Side-chain recognition between a minibinder and a bacterial NodB homology domain

The target is a bacterial NodB homology domain-containing protein: MGAWRALRELSVTFAGADVRVLCYHSVRSRARFAAHMDTVAEQGYTVISLPELTGWLSGAVPCPASAVLLTFDGGYGDQLENAAPVLDGLKFPATFFPTSGDLDDPGNPISRRDLTALVAAGHTIGCHTHTHPDLTTLSPEALECEVIGSKAALEDALGRAIDAFCYPYGVRNPAVVSAVRRAGFSVAFTIDLGGVDRRDDPYQLNRIAVLGEPSPAEFSSYLAGTRLVSGALLGWWKIRERRIG

The starting binder is a helical protein of 94 residues: MILKKLKEIYKLTKEAFNDSDDEDIKEILKLMLKRIRAAIKEFENGNTFPASEMQKEENDFQDKYDKYKDKYYDDEDMREFLNELKYAFFIIYS

Predicted starting complex, target first:
Amino acid sequence: MGAWRALRELSVTFAGADVRVLCYHSVRSRARFAAHMDTVAEQGYTVISLPELTGWLSGAVPCPASAVLLTFDGGYGDQLENAAPVLDGLKFPATFFPTSGDLDDPGNPISRRDLTALVAAGHTIGCHTHTHPDLTTLSPEALECEVIGSKAALEDALGRAIDAFCYPYGVRNPAVVSAVRRAGFSVAFTIDLGGVDRRDDPYQLNRIAVLGEPSPAEFSSYLAGTRLVSGALLGWWKIRERRIG
Amino acid sequence: MILKKLKEIYKLTKEAFNDSDDEDIKEILKLMLKRIRAAIKEFENGNTFPASEMQKEENDFQDKYDKYKDKYYDDEDMREFLNELKYAFFIIYS
Repeated sequence: MGAWRALRELSVTFAGADVRVLCYHSVRSRARFAAHMDTVAEQGYTVISLPELTGWLSGAVPCPASAVLLTFDGGYGDQLENAAPVLDGLKFPATFFPTSGDLDDPGNPISRRDLTALVAAGHTIGCHTHTHPDLTTLSPEALECEVIGSKAALEDALGRAIDAFCYPYGVRNPAVVSAVRRAGFSVAFTIDLGGVDRRDDPYQLNRIAVLGEPSPAEFSSYLAGTRLVSGALLGWWKIRERRIG
Repeated sequence: MILKKLKEIYKLTKEAFNDSDDEDIKEILKLMLKRIRAAIKEFENGNTFPASEMQKEENDFQDKYDKYKDKYYDDEDMREFLNELKYAFFIIYS
């Protein structure tokens, strides 16, 4: 426990950020997710779409104060069961990042038909590679397959362009970032904790992980950027690397 | 390199397991060590986890957390530690 105490003193704040990008995995309770969305609305945040984010980053449109983008990784079935009905009732747009190889797996909880329904409801679909690998370990040919191939597979399945990418594990290097840019994505998301500023690299956008099922008060702290999970294991790596390097 | 990060996270989690006298915390850390070890082995073999396995692993961790979270509600140090484990687990399988 002593090592954990030392690490918690190293925290990140982003209270002044222009956009907060939330990252969900499982949504185990519809009621708890609804409470999170109520908190977003009650605290005066504006939920924006992916096209609104990309328009703002390109300079084409201004960003509303206290903007939130909603993102969902992994193509989990409880995102359809518990999150989508709440979002649809509130008319909150969101972006979903399936892994394209999972669309051909009959055990996969999210089908091609489900993705089409999400688009019809006003949501966007982004790309989370074909097989969810550590992209930094791939040969150039395998990297191209995972990035360009998955984009093409999703575009074929949906009949529309796919503009957003999400790095598996948040892990990338300059070659990976370049491959994503060259593939024709407009933006790419990491899992690095923070808000988004217009001057950030659009291919390395920060997100705020929604950990488990936080209380409304904990969730409000995530949005405000004033109460942070320090991310001791991962955050310690980032802070240690800055201090030592 | 996710593999290098996994090995370092494993080491830190193992140290926390060895330092803890709380059997409920050890149970959570044991689950985390098991999942990190399995992930290390898959990445060493050039494999990945399918989305359904990743979701199951996150849900299993959350069930353990939910079982014990109220025990430590008034213990600020333990509450912060459990939140750090949630964040580490989220990152490992993002």

The site has a polar side, where the binder's third helix meets target H25, S26, R28 and D78, and a nonpolar side, where its fourth helix lies against target I191, A209 and L211. The first helix reaches target W4 and W237. All structures and outcomes described here are computed, and none has been tested by experiment. Each mutant is compared with the parent sequence, the best design up to that point.

The first mutation, A51->K, replaces a third-helix alanine that only grazes target G74, Y76 and D102. It is predicted to impair binding severely. No reliable pose emerges, so the cause is uncertain.

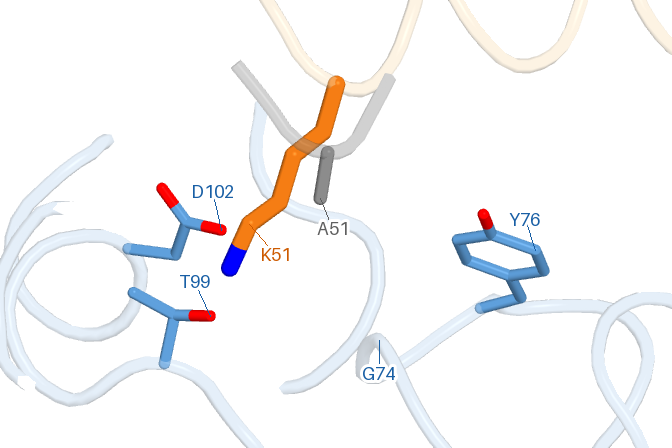
A51->K laid onto the earlier design's pose near target G74, Y76 and D102, with the old side chain gray, the new one orange and target residues blue. These views use one predicted model apiece and draw its polar contacts as dashes; the text counts only contacts that most of the models share.

S94->I changes the binder's terminal serine, which rests on target I191 and hydrogen-bonds through its backbone to H128 and H132. The mutant is strongly disfavored by the calculation and has no dependable pose. A branched side chain may be too bulky here.

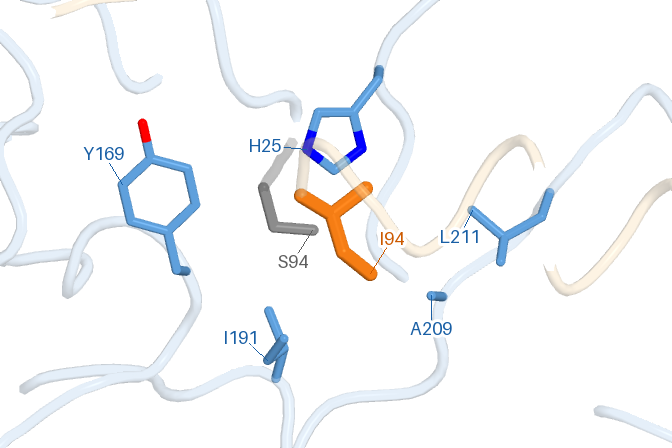
S94->I near target H25, Y169, I191 and L211.

M54->D, F81->R and A88->G come together. The methionine lies against target H132, the phenylalanine covers M1 and W4, and the alanine brushes L233. This mutant is expected to be a much weaker binder, with no trustworthy pose. Charges replacing nonpolar contacts and a glycine within a helix are all plausible causes.

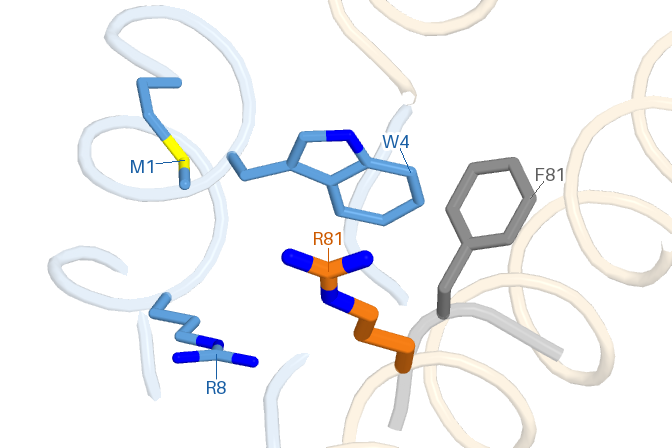
F81->R near target M1, W4 and R8.

I2->V shortens a first-helix residue that touches target D134 and Y169 and makes a backbone hydrogen bond to D134. It is predicted to be tolerated, without a gain, so the parent sequence stands. Valine keeps these contacts and adds target V171, suggesting that the missing carbon matters little.

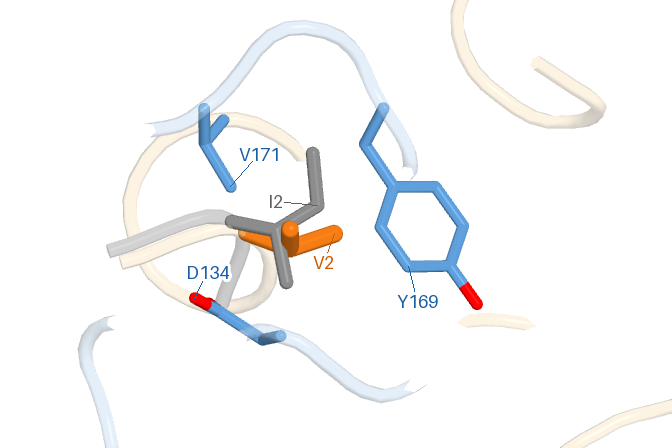
I2->V near target D134, Y169 and V171.

The next mutant combines E8->Y, Q62->H and D77->R. Originally the glutamate lies on target W237, the glutamine on R28, and the aspartate forms a salt bridge with R5. The combination is predicted to improve binding and becomes the parent sequence. Binder Y8 stays on W237 and hydrogen-bonds to target R240, H62 moves to target G212, and R77 trades the salt bridge for contact with target M1 and W4. An aromatic ring plausibly suits a tryptophan surface, but no single mutation can be credited.

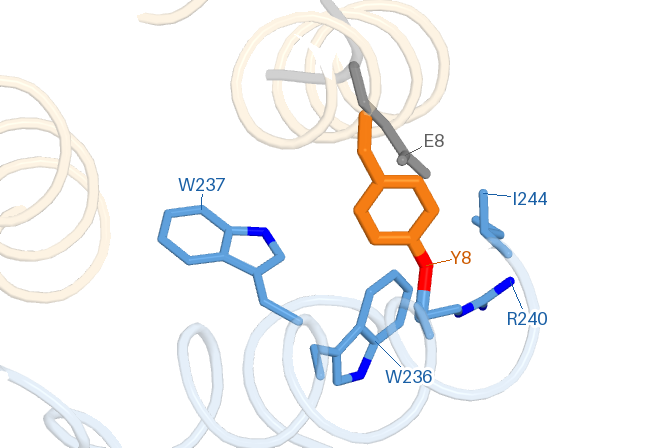
E8->Y near target W236, W237 and R240.

T48->V, A51->V and I91->N alter residues that respectively touch target P133, skirt G74, Y76 and D102, and rest on I191. Together they are predicted to be highly damaging. Binder V48 keeps P133 and V51 meets target G74 and Y76, while N91 leaves I191 for target L234. A polar amide in a nonpolar patch is a likely liability, though it is not tested alone.

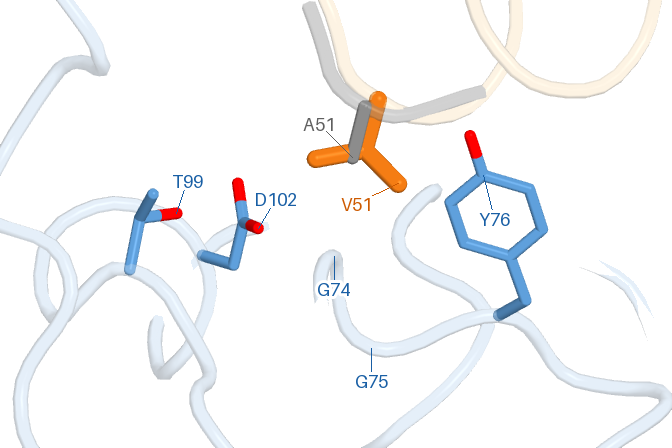
A51->V near target G74, Y76 and D102.

A51->K returns alongside R77->D and E80->K. In the parent sequence the alanine is hardly in contact, the arginine lies on target M1 and W4, and the glutamate skims W4 and R8. The mutant is expected to be a stronger binder, and all three mutations are carried forward. Binder K51 forms a salt bridge with target D102 and a hydrogen bond to the G74 backbone, D77 regains target R5, and K80 lies against target E9. Each charge now faces its opposite, which probably helps. Since A51->K alone fared badly in the starting design, its effect apparently depends on the surrounding sequence.

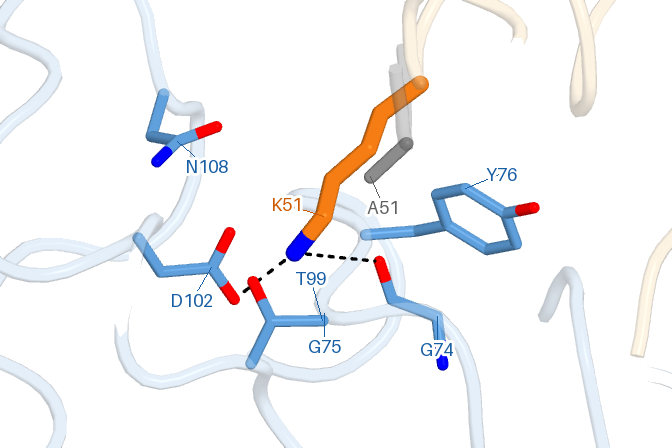
A51->K near target G74, T99 and D102.

K86->F exchanges a fourth-helix lysine that lies on target L211. It is predicted to impair binding. Phenylalanine also touches L211, but binder Q55 loses its hydrogen bonds to target S26 and D78. The ring may disturb the fit elsewhere, as the local contact does not explain the result.

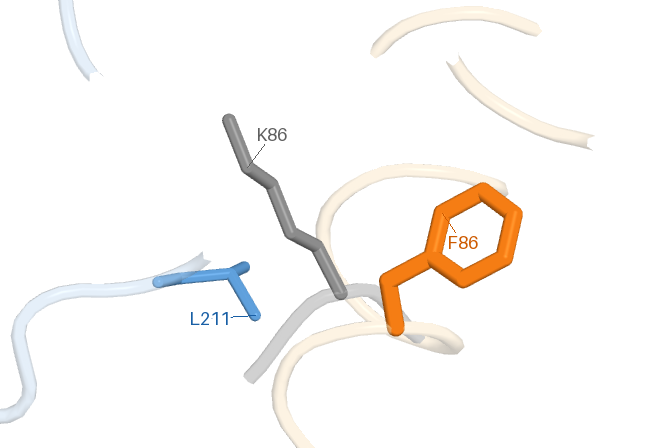
K86->F beside target L211.

I2->V is next joined by S20->E and Y87->E. The isoleucine touches target D134 and Y169, and the loop serine has no lasting contact. The tyrosine lies on target A209, L211 and W237 and hydrogen-bonds to the I191 backbone. The calculation disfavors this mutant. Binder V2 behaves as before and E20 remains free, while E87 gains a salt bridge to target R227 but gives up A209 and the hydrogen bond. Suspicion therefore falls on position 87.

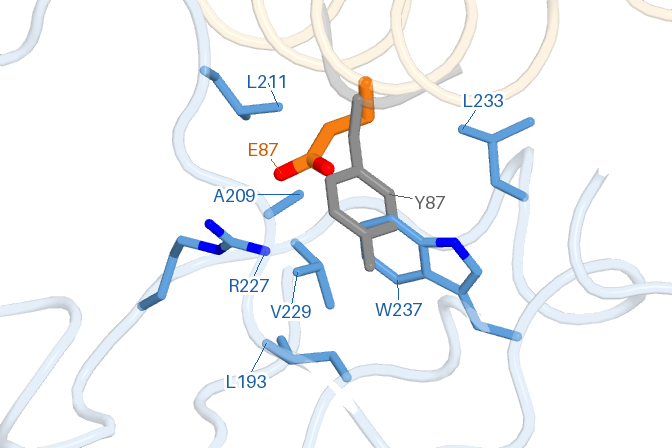
Y87->E near target A209, L211, R227 and W237.

K5->R, H62->Q and I91->M are made together. The lysine touches target W236, the histidine L211 and G212, and the isoleucine Y169, I191, W236 and W237. A much weaker binder is expected. The pose shifts: binder R5 hydrogen-bonds to the W236 backbone, Q62 reaches target R28, M91 loses Y169, and L12 leaves target A3 and W4. Chemically mild substitutions seem able to unseat the first helix, though their shares are unknown.

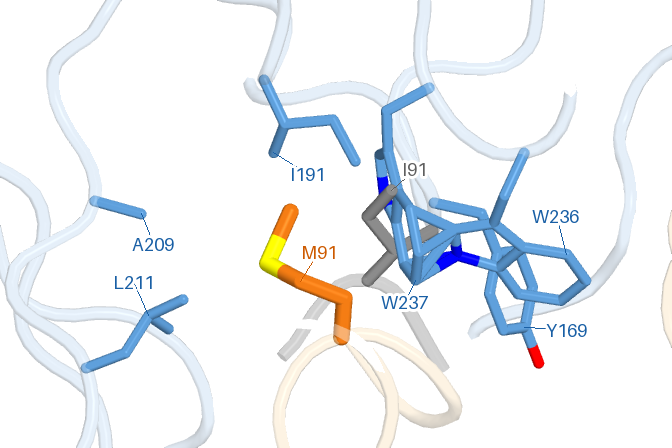
I91->M near target Y169, I191, L211 and W237.

T48->K changes a loop threonine that rests on target T131. It is predicted to be advantageous and enters the parent sequence. The lysine itself makes only glancing contact, but binder N47 gains a backbone hydrogen bond with target D134, F49 gains one to target Y169, and Y8 meets target L233. The benefit probably comes indirectly, from the way the loop sits.

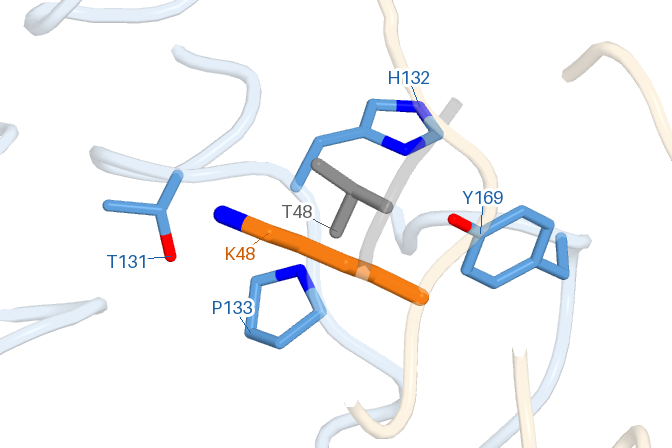
T48->K near target T131, H132, P133 and Y169.

K5->R is now tested alone, at a lysine with no persistent target contact in this parent sequence. It is predicted to impair binding greatly. Arginine lies on target W237 and pairs with E241, but the new backbone bonds of binder N47 and F49 disappear, as does the contact of Y8 with target L233. The guanidinium group may draw the binder out of a better arrangement.

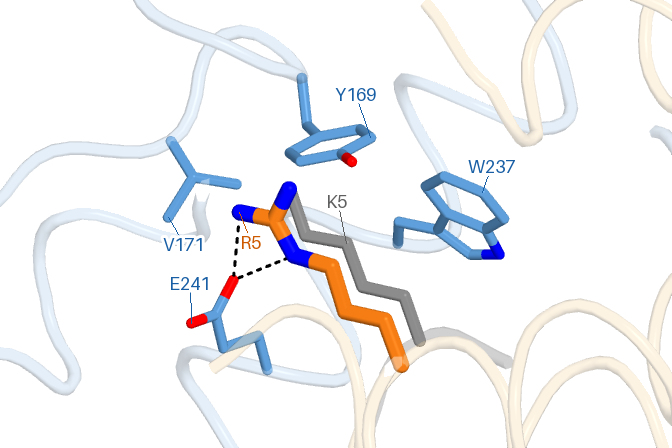
K5->R near target W237 and E241.

Another mutant combines K5->R with L12->Q and Y87->E. The lysine is unengaged, the leucine lies among target A3, W4 and L233, and the tyrosine holds A209, L211 and the I191 backbone. This set is strongly disfavored by the calculation. Binder R5 and Q12 find no stable partner, and E87 has only its salt bridge to target R227. The loss of nonpolar contact on two helices probably contributes.

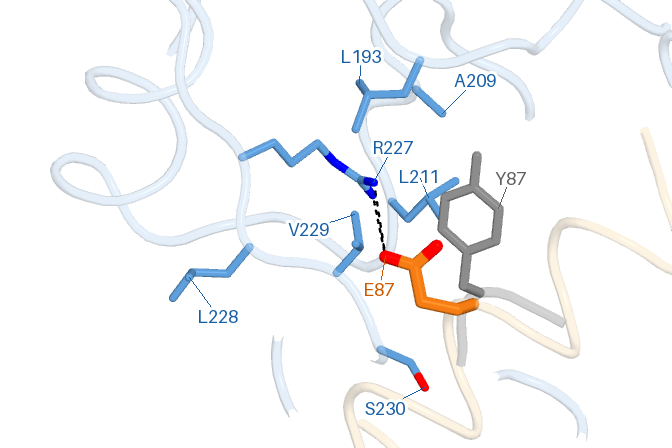
Y87->E near target A209, L211 and R227.

Y87->E by itself removes the same tyrosine from target A209, L211 and I191. It is predicted to be very damaging. Glutamate keeps L211 and again pairs with target R227, but loses A209 and the bond to I191. A salt bridge evidently cannot replace a ring that covers nonpolar surface while its hydroxyl reaches the backbone.

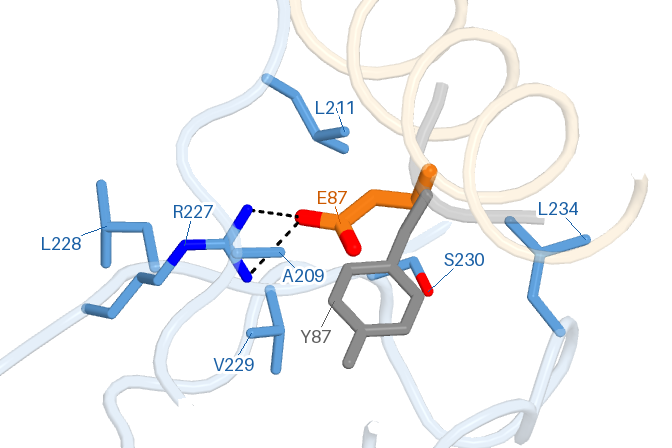
Y87->E near target A209, L211, R227 and V229.

S94->I is revisited in the current parent sequence, where the serine hydrogen-bonds to target H25 as well as contacting H128, H132 and I191. The mutant is expected to be a far weaker binder. The pose moves, and isoleucine lies on H25 and target L211, bonding through its backbone to target Y169 instead of the histidines. Both tests suggest that this polar cluster needs a small residue.

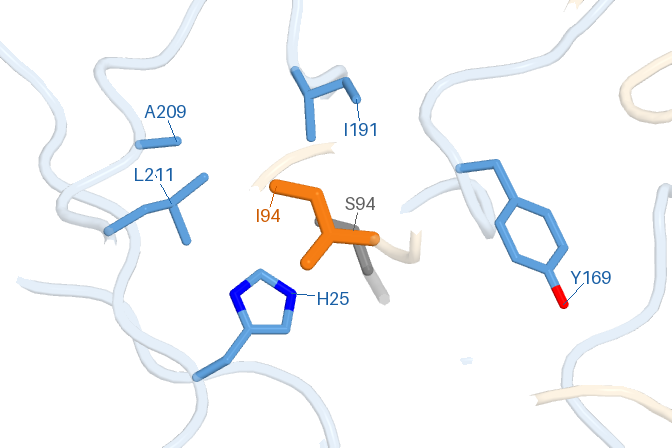
S94->I near target H25, Y169, I191 and L211.

H62->Q, Y87->E and I91->M replace a histidine bonded to the target G212 backbone, the tyrosine on A209 and L211, and an isoleucine touching Y169, I191 and W237. The combination is predicted to impair binding severely. In a shifted pose, binder Q62 lacks the hydrogen bond, E87 keeps only L211, and M91 leaves Y169. Binder D66 also approaches the like-charged target E213. Y87->E could account for the loss by itself.

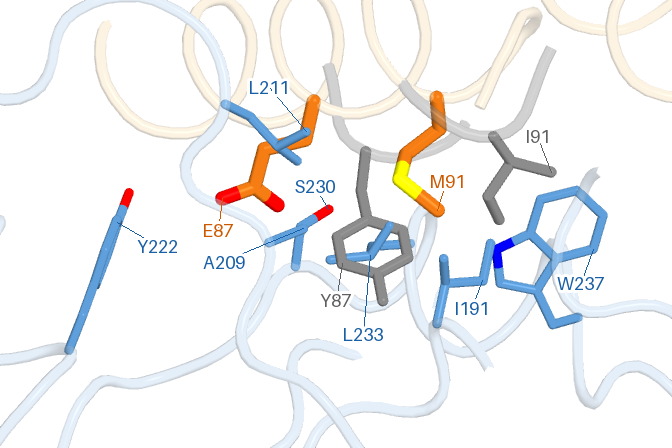
Y87->E and I91->M near target I191, A209, L211 and W237.

K5->R, L12->Q and H62->Q alter the free lysine, the leucine on target A3, W4 and L233, and the histidine on G212. The calculation strongly disfavors them. The binder shifts, with its R5 on target W237, Q12 just grazing L233 and Q62 on target R28. The first helix appears to lose its hold on A3 and W4, although K5->R alone could explain the outcome.

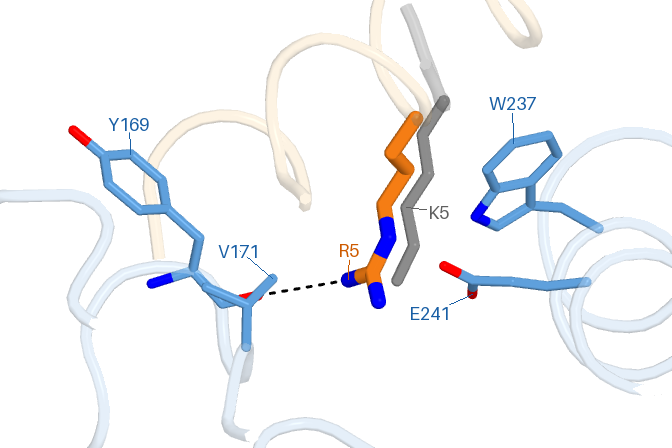
K5->R near target Y169, V171, W237 and E241.

The best design carries E8->Y, T48->K, A51->K, Q62->H and E80->K, with D77 restored. It has a confidently modelled interface and is expected to be a much stronger binder than the start: MILKKLKYIYKLTKEAFNDSDDEDIKEILKLMLKRIRAAIKEFENGNKFPKSEMQKEENDFHDKYDKYKDKYYDDEDMRKFLNELKYAFFIIYS

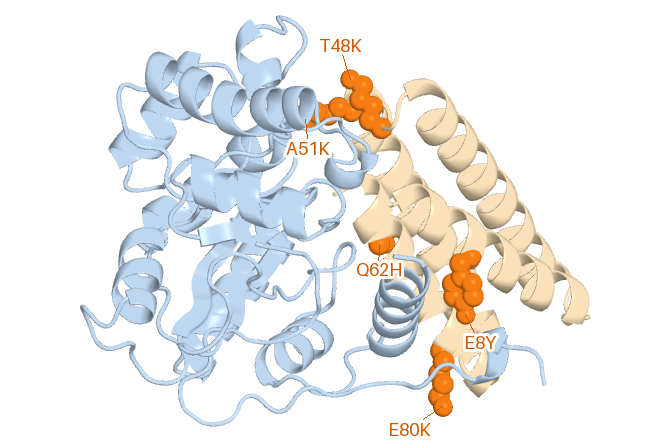
The final complex, with the target pale blue, the binder pale orange and side chains that differ from the start as orange spheres.

The predictions favor a binder that covers target I191, A209 and L211 with nonpolar and aromatic side chains, here Y87, F90 and I91, and ends in a small serine among target H25, H128 and H132. The evidence is clearest for Y87 and S94. Binder L12 and F81 cover target W4, and Y8 meets target L233, though these positions are tested only in combination.

On the polar surface, the favored design has hydrogen-bonding residues at 55, 58, 59 and 62. It also matches charges, with binder K51, D63, D77 and K80 opposite target D102, R28, R5 and E9. Lysine is preferred to threonine at 48, apparently for the loop's backbone bonds. The calculations argue against glutamate at 87, isoleucine at 94, arginine at 5 and, less strongly, phenylalanine at 86. A new salt bridge is not predicted to pay when it costs nonpolar contact or backbone hydrogen bonds.